# Fitting a nanobody to a bacterial helix-turn-helix protein

A helical phenylalanine is the most distinctive residue of this site on a bacterial helix-turn-helix protein, with hydrophobic and charged neighbours and a short loop nearby. The binder is a nanobody, numbered sequentially rather than by an antibody scheme. All structures and binding changes here are computed, with no measurement to confirm them.

Target: MPSTNANKIERSELFNTLFSEAEERNEFHAAGVKIEIAEQIFRMMEKRNMTQADLARKLGKNRAYVSKILKGNTNFTIETLVLIARSLEAEWDFQLVTSC

Starting nanobody: QVQLVESGGALVQPGGSLRLSCAASGFTFDDYIMRWYRQAPGKEREWVAGMYVPNSLTSYEDSVKGRFTISRDDARNTVYLQMNSLKPEDTAVYYCNVDSEDNYWGQGTQVTVSS

Modelled complex:
Amino acid sequence: MPSTNANKIERSELFNTLFSEAEERNEFHAAGVKIEIAEQIFRMMEKRNMTQADLARKLGKNRAYVSKILKGNTNFTIETLVLIARSLEAEWDFQLVTSC
Amino acid sequence: QVQLVESGGALVQPGGSLRLSCAASGFTFDDYIMRWYRQAPGKEREWVAGMYVPNSLTSYEDSVKGRFTISRDDARNTVYLQMNSLKPEDTAVYYCNVDSEDNYWGQGTQVTVSS
């Protein structure tokens, strides 16, 4: 009579491990996208010769909010991305491309 | 009290290189944009390059891209502008600027590119 508790525990631990690894892969890729968004915002802000306070004012926010954006850890709503682009007199051009 | 001191301006020949420094004091070195501006005689001050210091995001004006590089030394609270392949049109007074809770300016350093 095999120990079904031992097999059950082992399968549950493997499932949790695989699930956690998949979450870490997604978080890694999302982090890359968040940094890319911050970089594009920074570059447009600089081309417009705007201070952090200038952009904050256009967004109806404070300077700390703009600093948070530039740190590159923000998970934006689409509506917020649109507001940021309009405040920079710009627009986003999203493209899905095939993974290599 | 925030102070920004530029240094490194000199007379150089076309094609030469210089490194400008901007030493900052009197504020917490954690969250700001450091920028370089320049002003040639009779012209308006123009933006050259910027860096968001916490994560080193950078941006460059088109005419200097590939020739100029902004960098930092956090231990010395100093930001640099490495200028390569200098041209006569790069002749200007160069200013550093900090965009933090307020906006601060240095007094400038003269760069002259002439044969």

Initially, the nanobody's CDR2 covers target Phe42, CDR1 and the framework meet target Glu46, and CDR3 lies along target Thr51 and Gln52. Every replacement is made in the nanobody and judged against the current lead, the best design up to that point.

## Trial 1: Tyr32 to Thr

Under Tyr32 to Thr, predicted binding is better. Both side chains only graze target Gln52, but their CDR1 neighbour Asp31 now makes backbone hydrogen bonds to target Gln52 and Arg63 and rests against Ser67. The benefit therefore looks indirect, perhaps from the loop settling closer. Thr32 is carried forward.

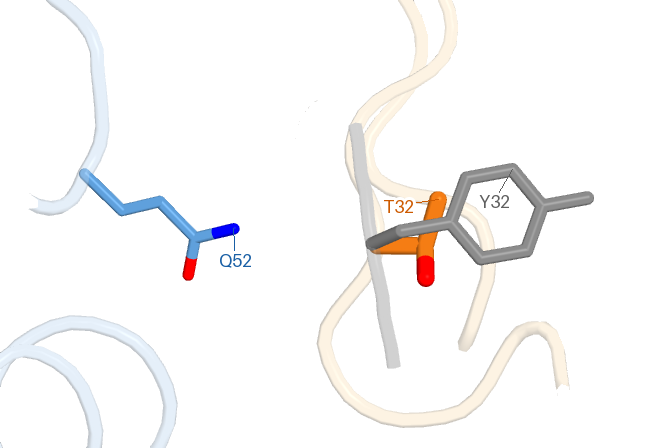
Tyr32 to Thr beside target Gln52, with the old side chain gray, the new one orange and the target blue. In every panel, a dashed line is a polar contact in that particular model; the discussion ignores those that don't recur across predictions.

## Trial 2: Tyr52 to Ile and Leu57 to Phe

With Tyr52 to Ile and Leu57 to Phe, modelled recognition is poorer. In CDR2, Ile52 keeps target Phe42 and Leu70 but loses Lys71 and the hydrogen bond to Ser67's backbone. Phe57 adds target Ile35, while binder Asp31 and Ser59 lose packing. Isoleucine may be too short to cover the ring's patch.

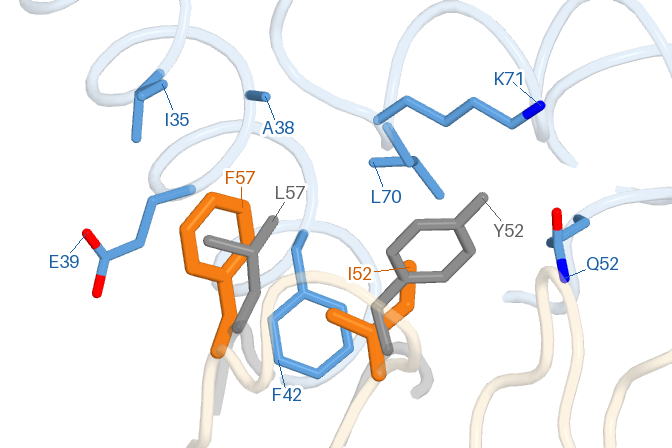
Tyr52 to Ile and Leu57 to Phe, with target Ile35, Phe42, Leu70 and Lys71.

## Trial 3: Arg35 to Tyr

The computed outcome for Arg35 to Tyr is a large loss. This CDR1 arginine forms a salt bridge with target Glu46 and hydrogen bonds to the backbone of target Met50. The variant cannot be placed reliably, plausibly because tyrosine lacks the charge and flexibility to serve both partners.

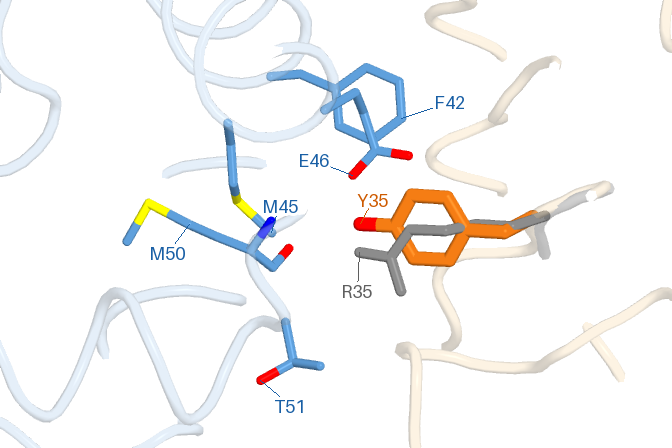
Arg35 to Tyr, overlaid on the earlier pose near target Glu46 and Met50.

## Trial 4: Leu57 to Phe

For Leu57 to Phe alone, predicted affinity holds about steady. The ring keeps leucine's contacts with target Ala38, Glu39 and Phe42 and adds Ile35, while binder Tyr37 gains packing against target Asn49. Possibly offsetting this, binder Ser59 leaves target Phe42 and binder Glu101 loses its salt bridge to target Arg63. Leu57 stays.

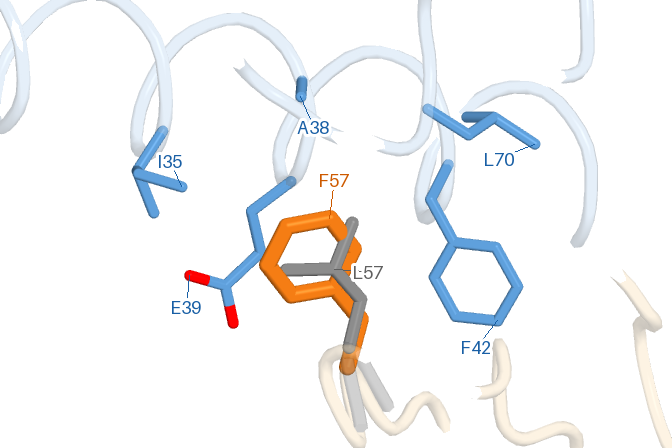
Leu57 to Phe beside target Ile35, Ala38, Glu39 and Phe42.

## Trial 5: Gly50 to Glu

Gly50 to Glu, in CDR2, is predicted to strongly disfavor binding. Glycine lies just within reach of target Phe42 and Glu46, and the variant has no dependable pose. Crowding is a likely cause, perhaps worsened by bringing two acids together.

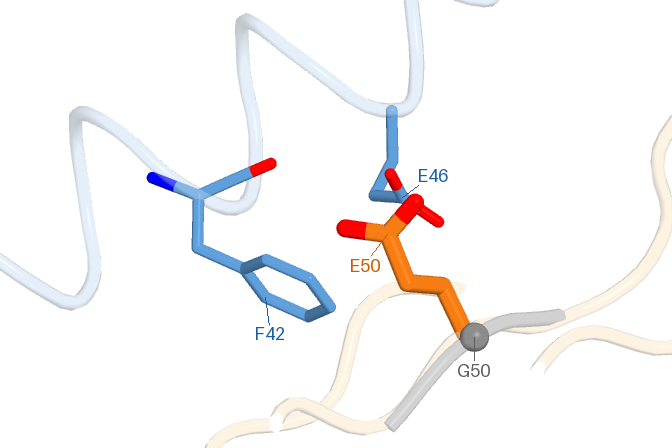
Gly50 to Glu, overlaid on the earlier pose near target Phe42 and Glu46.

## Trial 6: Tyr52 to Gly and Asp99 to Glu

What Tyr52 to Gly with Asp99 to Glu does, basically, is sharply reduce expected binding. One removes the ring lying against target Phe42, Leu70 and Lys71. The other lengthens a CDR3 residue fitted against target Thr51 and Gln52. No trustworthy pose emerges, and the two effects cannot be separated.

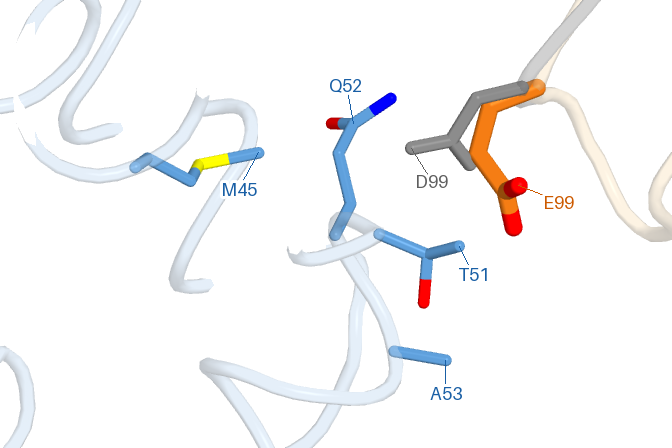
Asp99 to Glu, overlaid on the earlier pose near target Thr51 and Gln52.

## Trial 7: Met51 to Val and Glu101 to Val

Under Met51 to Val and Glu101 to Val, predicted binding is worse. Position 51 in CDR2 only brushes target Phe42 either way, while Val101 in CDR3 gives up the salt bridge to target Arg63. That is the visible loss, but Val51 could also alter how its loop is supported.

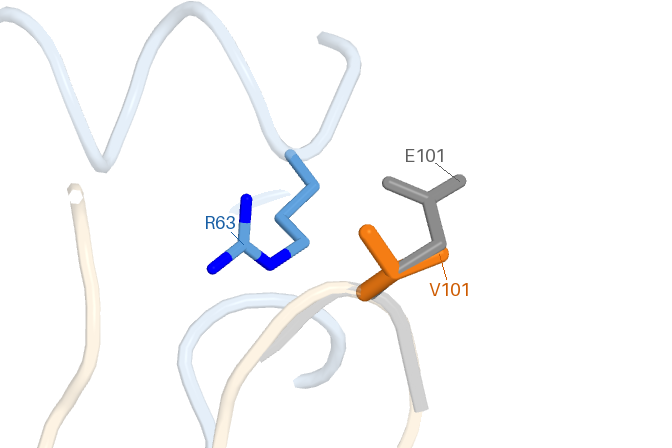
Glu101 to Val beside target Arg63.

## Trial 8: Tyr52 to Leu

In the Tyr52 to Leu variant, modelled recognition is poorer. Leucine holds target Phe42 and Leu70 but releases Ser67 and Lys71. Binder Asn55 also loses its hydrogen bonds to the backbone of target Leu70 and Lys71, and binder Leu57 leaves target Ala38. Hydrophobicity alone seems insufficient without the ring's reach.

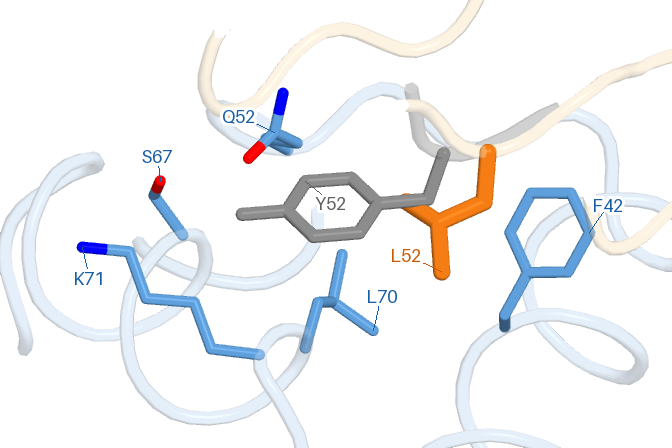
Tyr52 to Leu among target Phe42, Ser67, Leu70 and Lys71.

## Trial 9: Glu101 to Asp

Against the current lead, the computed outcome for Glu101 to Asp is a wash. The shorter acid keeps its charge but no longer bridges to target Arg63, suggesting that this salt bridge contributes little, as is common for exposed ion pairs. Glu101 stays.

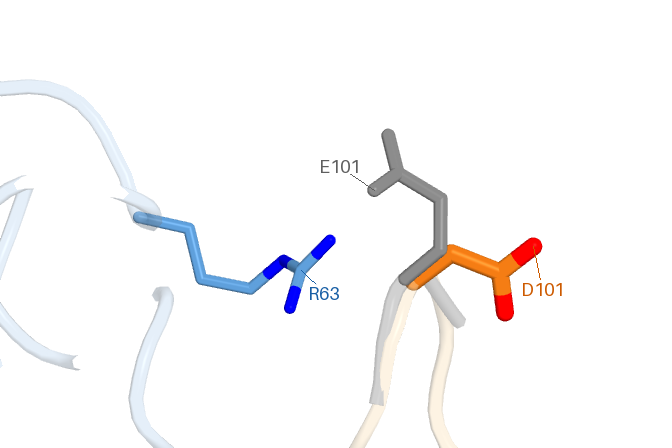
Glu101 to Asp beside target Arg63.

## Trial 10: Gly50 to Ile

For Gly50 to Ile, predicted affinity declines steeply. The nanobody docks differently, with Ile50 against target Glu39, away from glycine's spot by target Phe42 and Glu46. Since an uncharged side chain also fares badly, lack of room is the simplest inference.

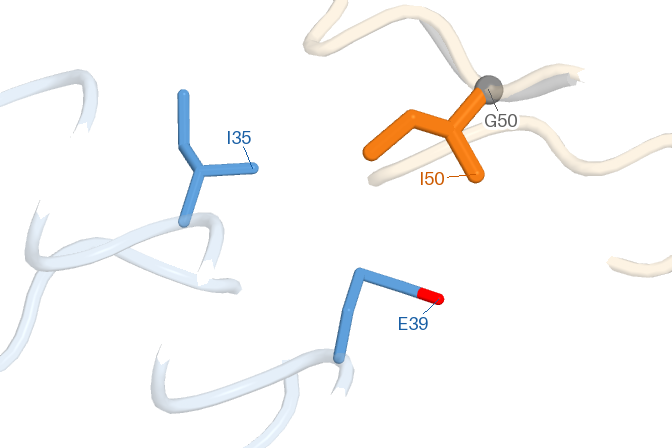
Gly50 to Ile near target Ile35 and Glu39, with the old binder overlaid on the new pose.

## Trial 11: Tyr52 to Phe and Leu57 to Phe

Together, Tyr52 to Phe and Leu57 to Phe are predicted to favor binding. Phe52 keeps target Phe42, Leu70 and Lys71 and, lacking the hydroxyl, trades the hydrogen bond at Ser67 for packing. Phe57 extends to target Ile35, and binder Tyr37 settles against target Asn49. Binder Asn55 loses its bond to target Lys71, and binder Glu101 its bridge to target Arg63.

Phe57 alone is neutral, so the gain presumably comes from Phe52 or from the pairing. Both enter the current lead.

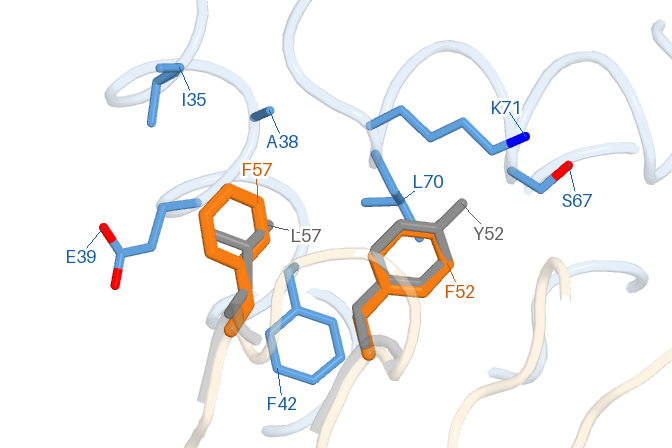
Tyr52 to Phe and Leu57 to Phe, with target Ile35, Phe42, Ser67, Leu70 and Lys71.

## Trial 12: Ile33 to Tyr and Asp99 to Ser

What Ile33 to Tyr with Asp99 to Ser does is greatly reduce expected binding. Originally, Ile33 in CDR1 spans target Phe42 and Gln52, and Asp99 hydrogen bonds to that glutamine. In a different pose, Tyr33 meets target Ile35 and Lys71, and Ser99 meets target Leu70. Either replacement could have dislodged the original fit.

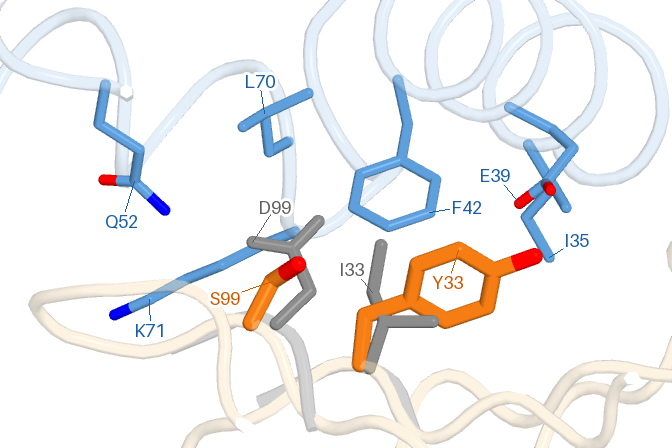
Ile33 to Tyr and Asp99 to Ser near target Ile35, Leu70 and Lys71, with the old binder overlaid on the new pose.

## Trial 13: Thr32 to Ile and Asp99 to Asn

Under Thr32 to Ile and Asp99 to Asn, predicted binding is far worse. The pose changes, leaving Ile32 without a stable partner. Asn99 still hydrogen bonds to target Gln52 but leaves Thr51 for Phe42. Asparagine resembles aspartate in shape, so charge may matter, though Ile32 could share responsibility.

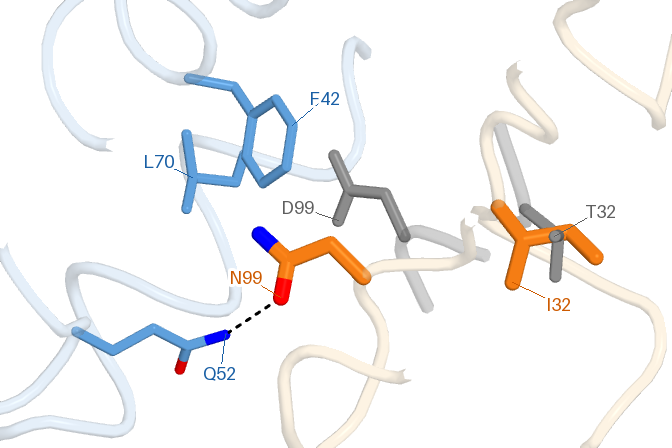
Thr32 to Ile and Asp99 to Asn near target Phe42 and Gln52, with the old binder overlaid on the new pose.

## Trial 14: Ser59 to Arg

In the Ser59 to Arg variant, modelled recognition is much poorer. The small CDR2 serine nestles against target Phe42, Arg43 and Glu46. Arginine instead bonds to the backbone of the target's Gly32 as the pose shifts. It is probably too bulky for the original space, and target Arg43 may repel it.

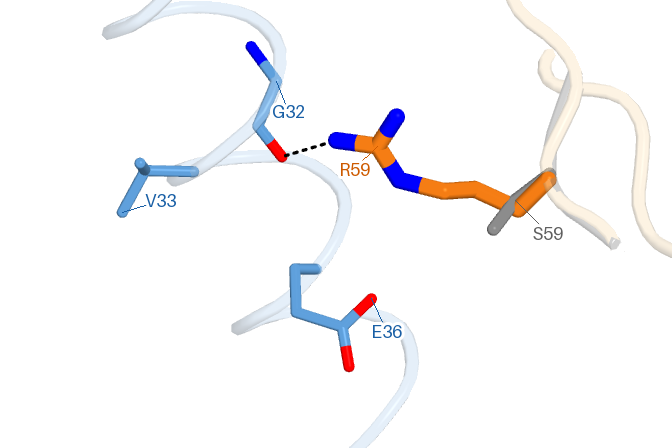
Ser59 to Arg near target Gly32, Val33 and Glu36, with the old binder overlaid on the new pose.

## Trial 15: Phe29 to Ser and Thr32 to Tyr

The computed outcome for Phe29 to Ser with Thr32 to Tyr is roughly a wash. Position 29 in CDR1 has no lasting target contact either way. With tyrosine restored, binder Asp31 loses its backbone bond to target Gln52 and its packing against Ser67. The contacts don't explain why this costs so little, given trial 1. Neither replacement is kept.

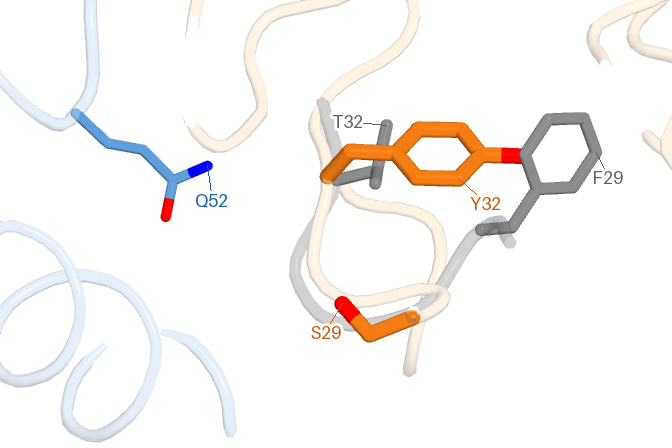
Phe29 to Ser and Thr32 to Tyr, with target Gln52.

## Trial 16: Thr32 to Ser and Gly50 to Asp

For Thr32 to Ser with Gly50 to Asp, predicted affinity falls sharply. Ser32 skims target Gln52 as threonine does. Asp50 presses against target Phe42 and brings a like charge near Glu46, from which binder Arg35 and Ser59 lose packing. The earlier glycine replacements make Asp50 the likelier cause, although it is not isolated here.

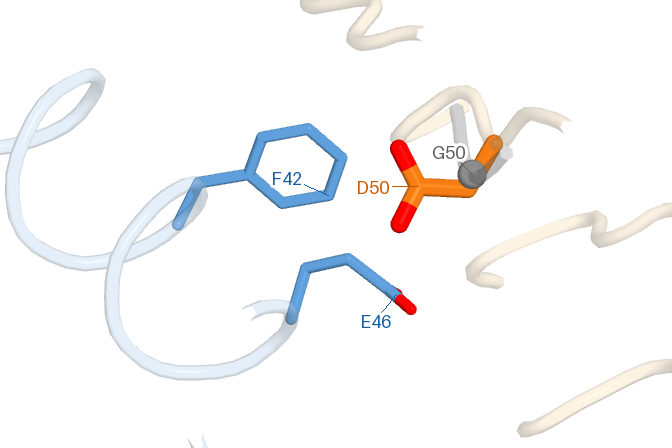
Gly50 to Asp beside target Phe42 and Glu46.

## Trial 17: Asp99 to Thr

Asp99 to Thr is predicted to heavily disfavor binding. The hold on target Thr51 and Gln52 disappears, and Thr99 lands on target Leu70 in another pose. As a lone replacement, this is the clearest evidence that aspartate helps set the nanobody's orientation.

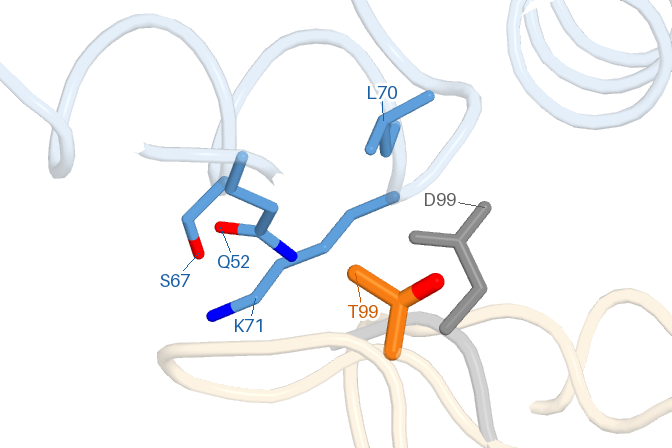
Asp99 to Thr near target Gln52 and Leu70, with the old binder overlaid on the new pose.

## Trial 18: Phe52 to Lys

Basically, Phe52 to Lys reduces expected binding. Lysine still lies against target Phe42 and Leu70 and hydrogen bonds to Ser67, but loses Lys71. Binder Asn55 picks up that target lysine, while binder Asp31 loses its bond to target Gln52. New polar contacts apparently cannot replace a flat aromatic face.

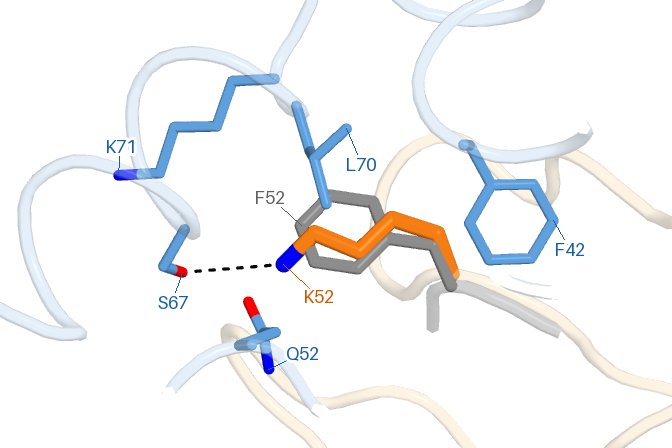
Phe52 to Lys among target Phe42, Ser67, Leu70 and Lys71.

## Trial 19: Asp31 to Ser and Phe57 to Asn

Under Asp31 to Ser and Phe57 to Asn, predicted binding is far worse. Ser31 touches target Lys71 but loses the salt bridge to it, along with the backbone bonds to target Gln52 and Arg63. Asn57 hydrogen bonds to target Glu39 but abandons Ile35, Ala38 and Phe42. Lost charge pairing and lost hydrophobic cover may both contribute.

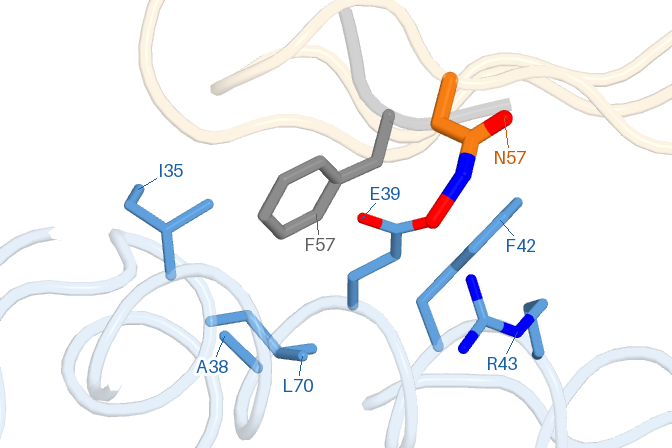
Phe57 to Asn beside target Ile35, Ala38, Glu39 and Phe42.

## What this target wants

The best design is the lead from trial 11, carrying Thr32, Phe52 and Phe57. It is predicted to bind far better than the start, with a confidently modelled interface.

Final nanobody: QVQLVESGGALVQPGGSLRLSCAASGFTFDDTIMRWYRQAPGKEREWVAGMFVPNSFTSYEDSVKGRFTISRDDARNTVYLQMNSLKPEDTAVYYCNVDSEDNYWGQGTQVTVSS

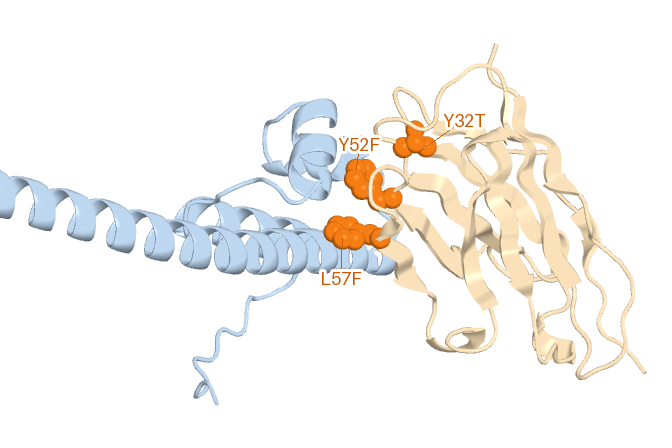
The final complex, with the target pale blue, the binder pale orange and side chains that differ from the start as orange spheres.

The predictions favor hydrophobic cover around target Phe42, supplied by binder Ile33, Phe52 and Phe57, with an aromatic ring preferred at 52. Around that core they favor polar anchors: Arg35 for target Glu46, Asp99 for target Thr51 and Gln52, and probably Asp31 for target Lys71, with threonine next door at 32. Framework Tyr37 and Trp47 add hydrogen bonds but go untested, and the salt bridge from binder position 101 appears dispensable.

The predictions argue for keeping binder position 50 as glycine and 59 small, and for avoiding aliphatic or basic side chains at 52, tyrosine at 35 and substitutes for aspartate at 99.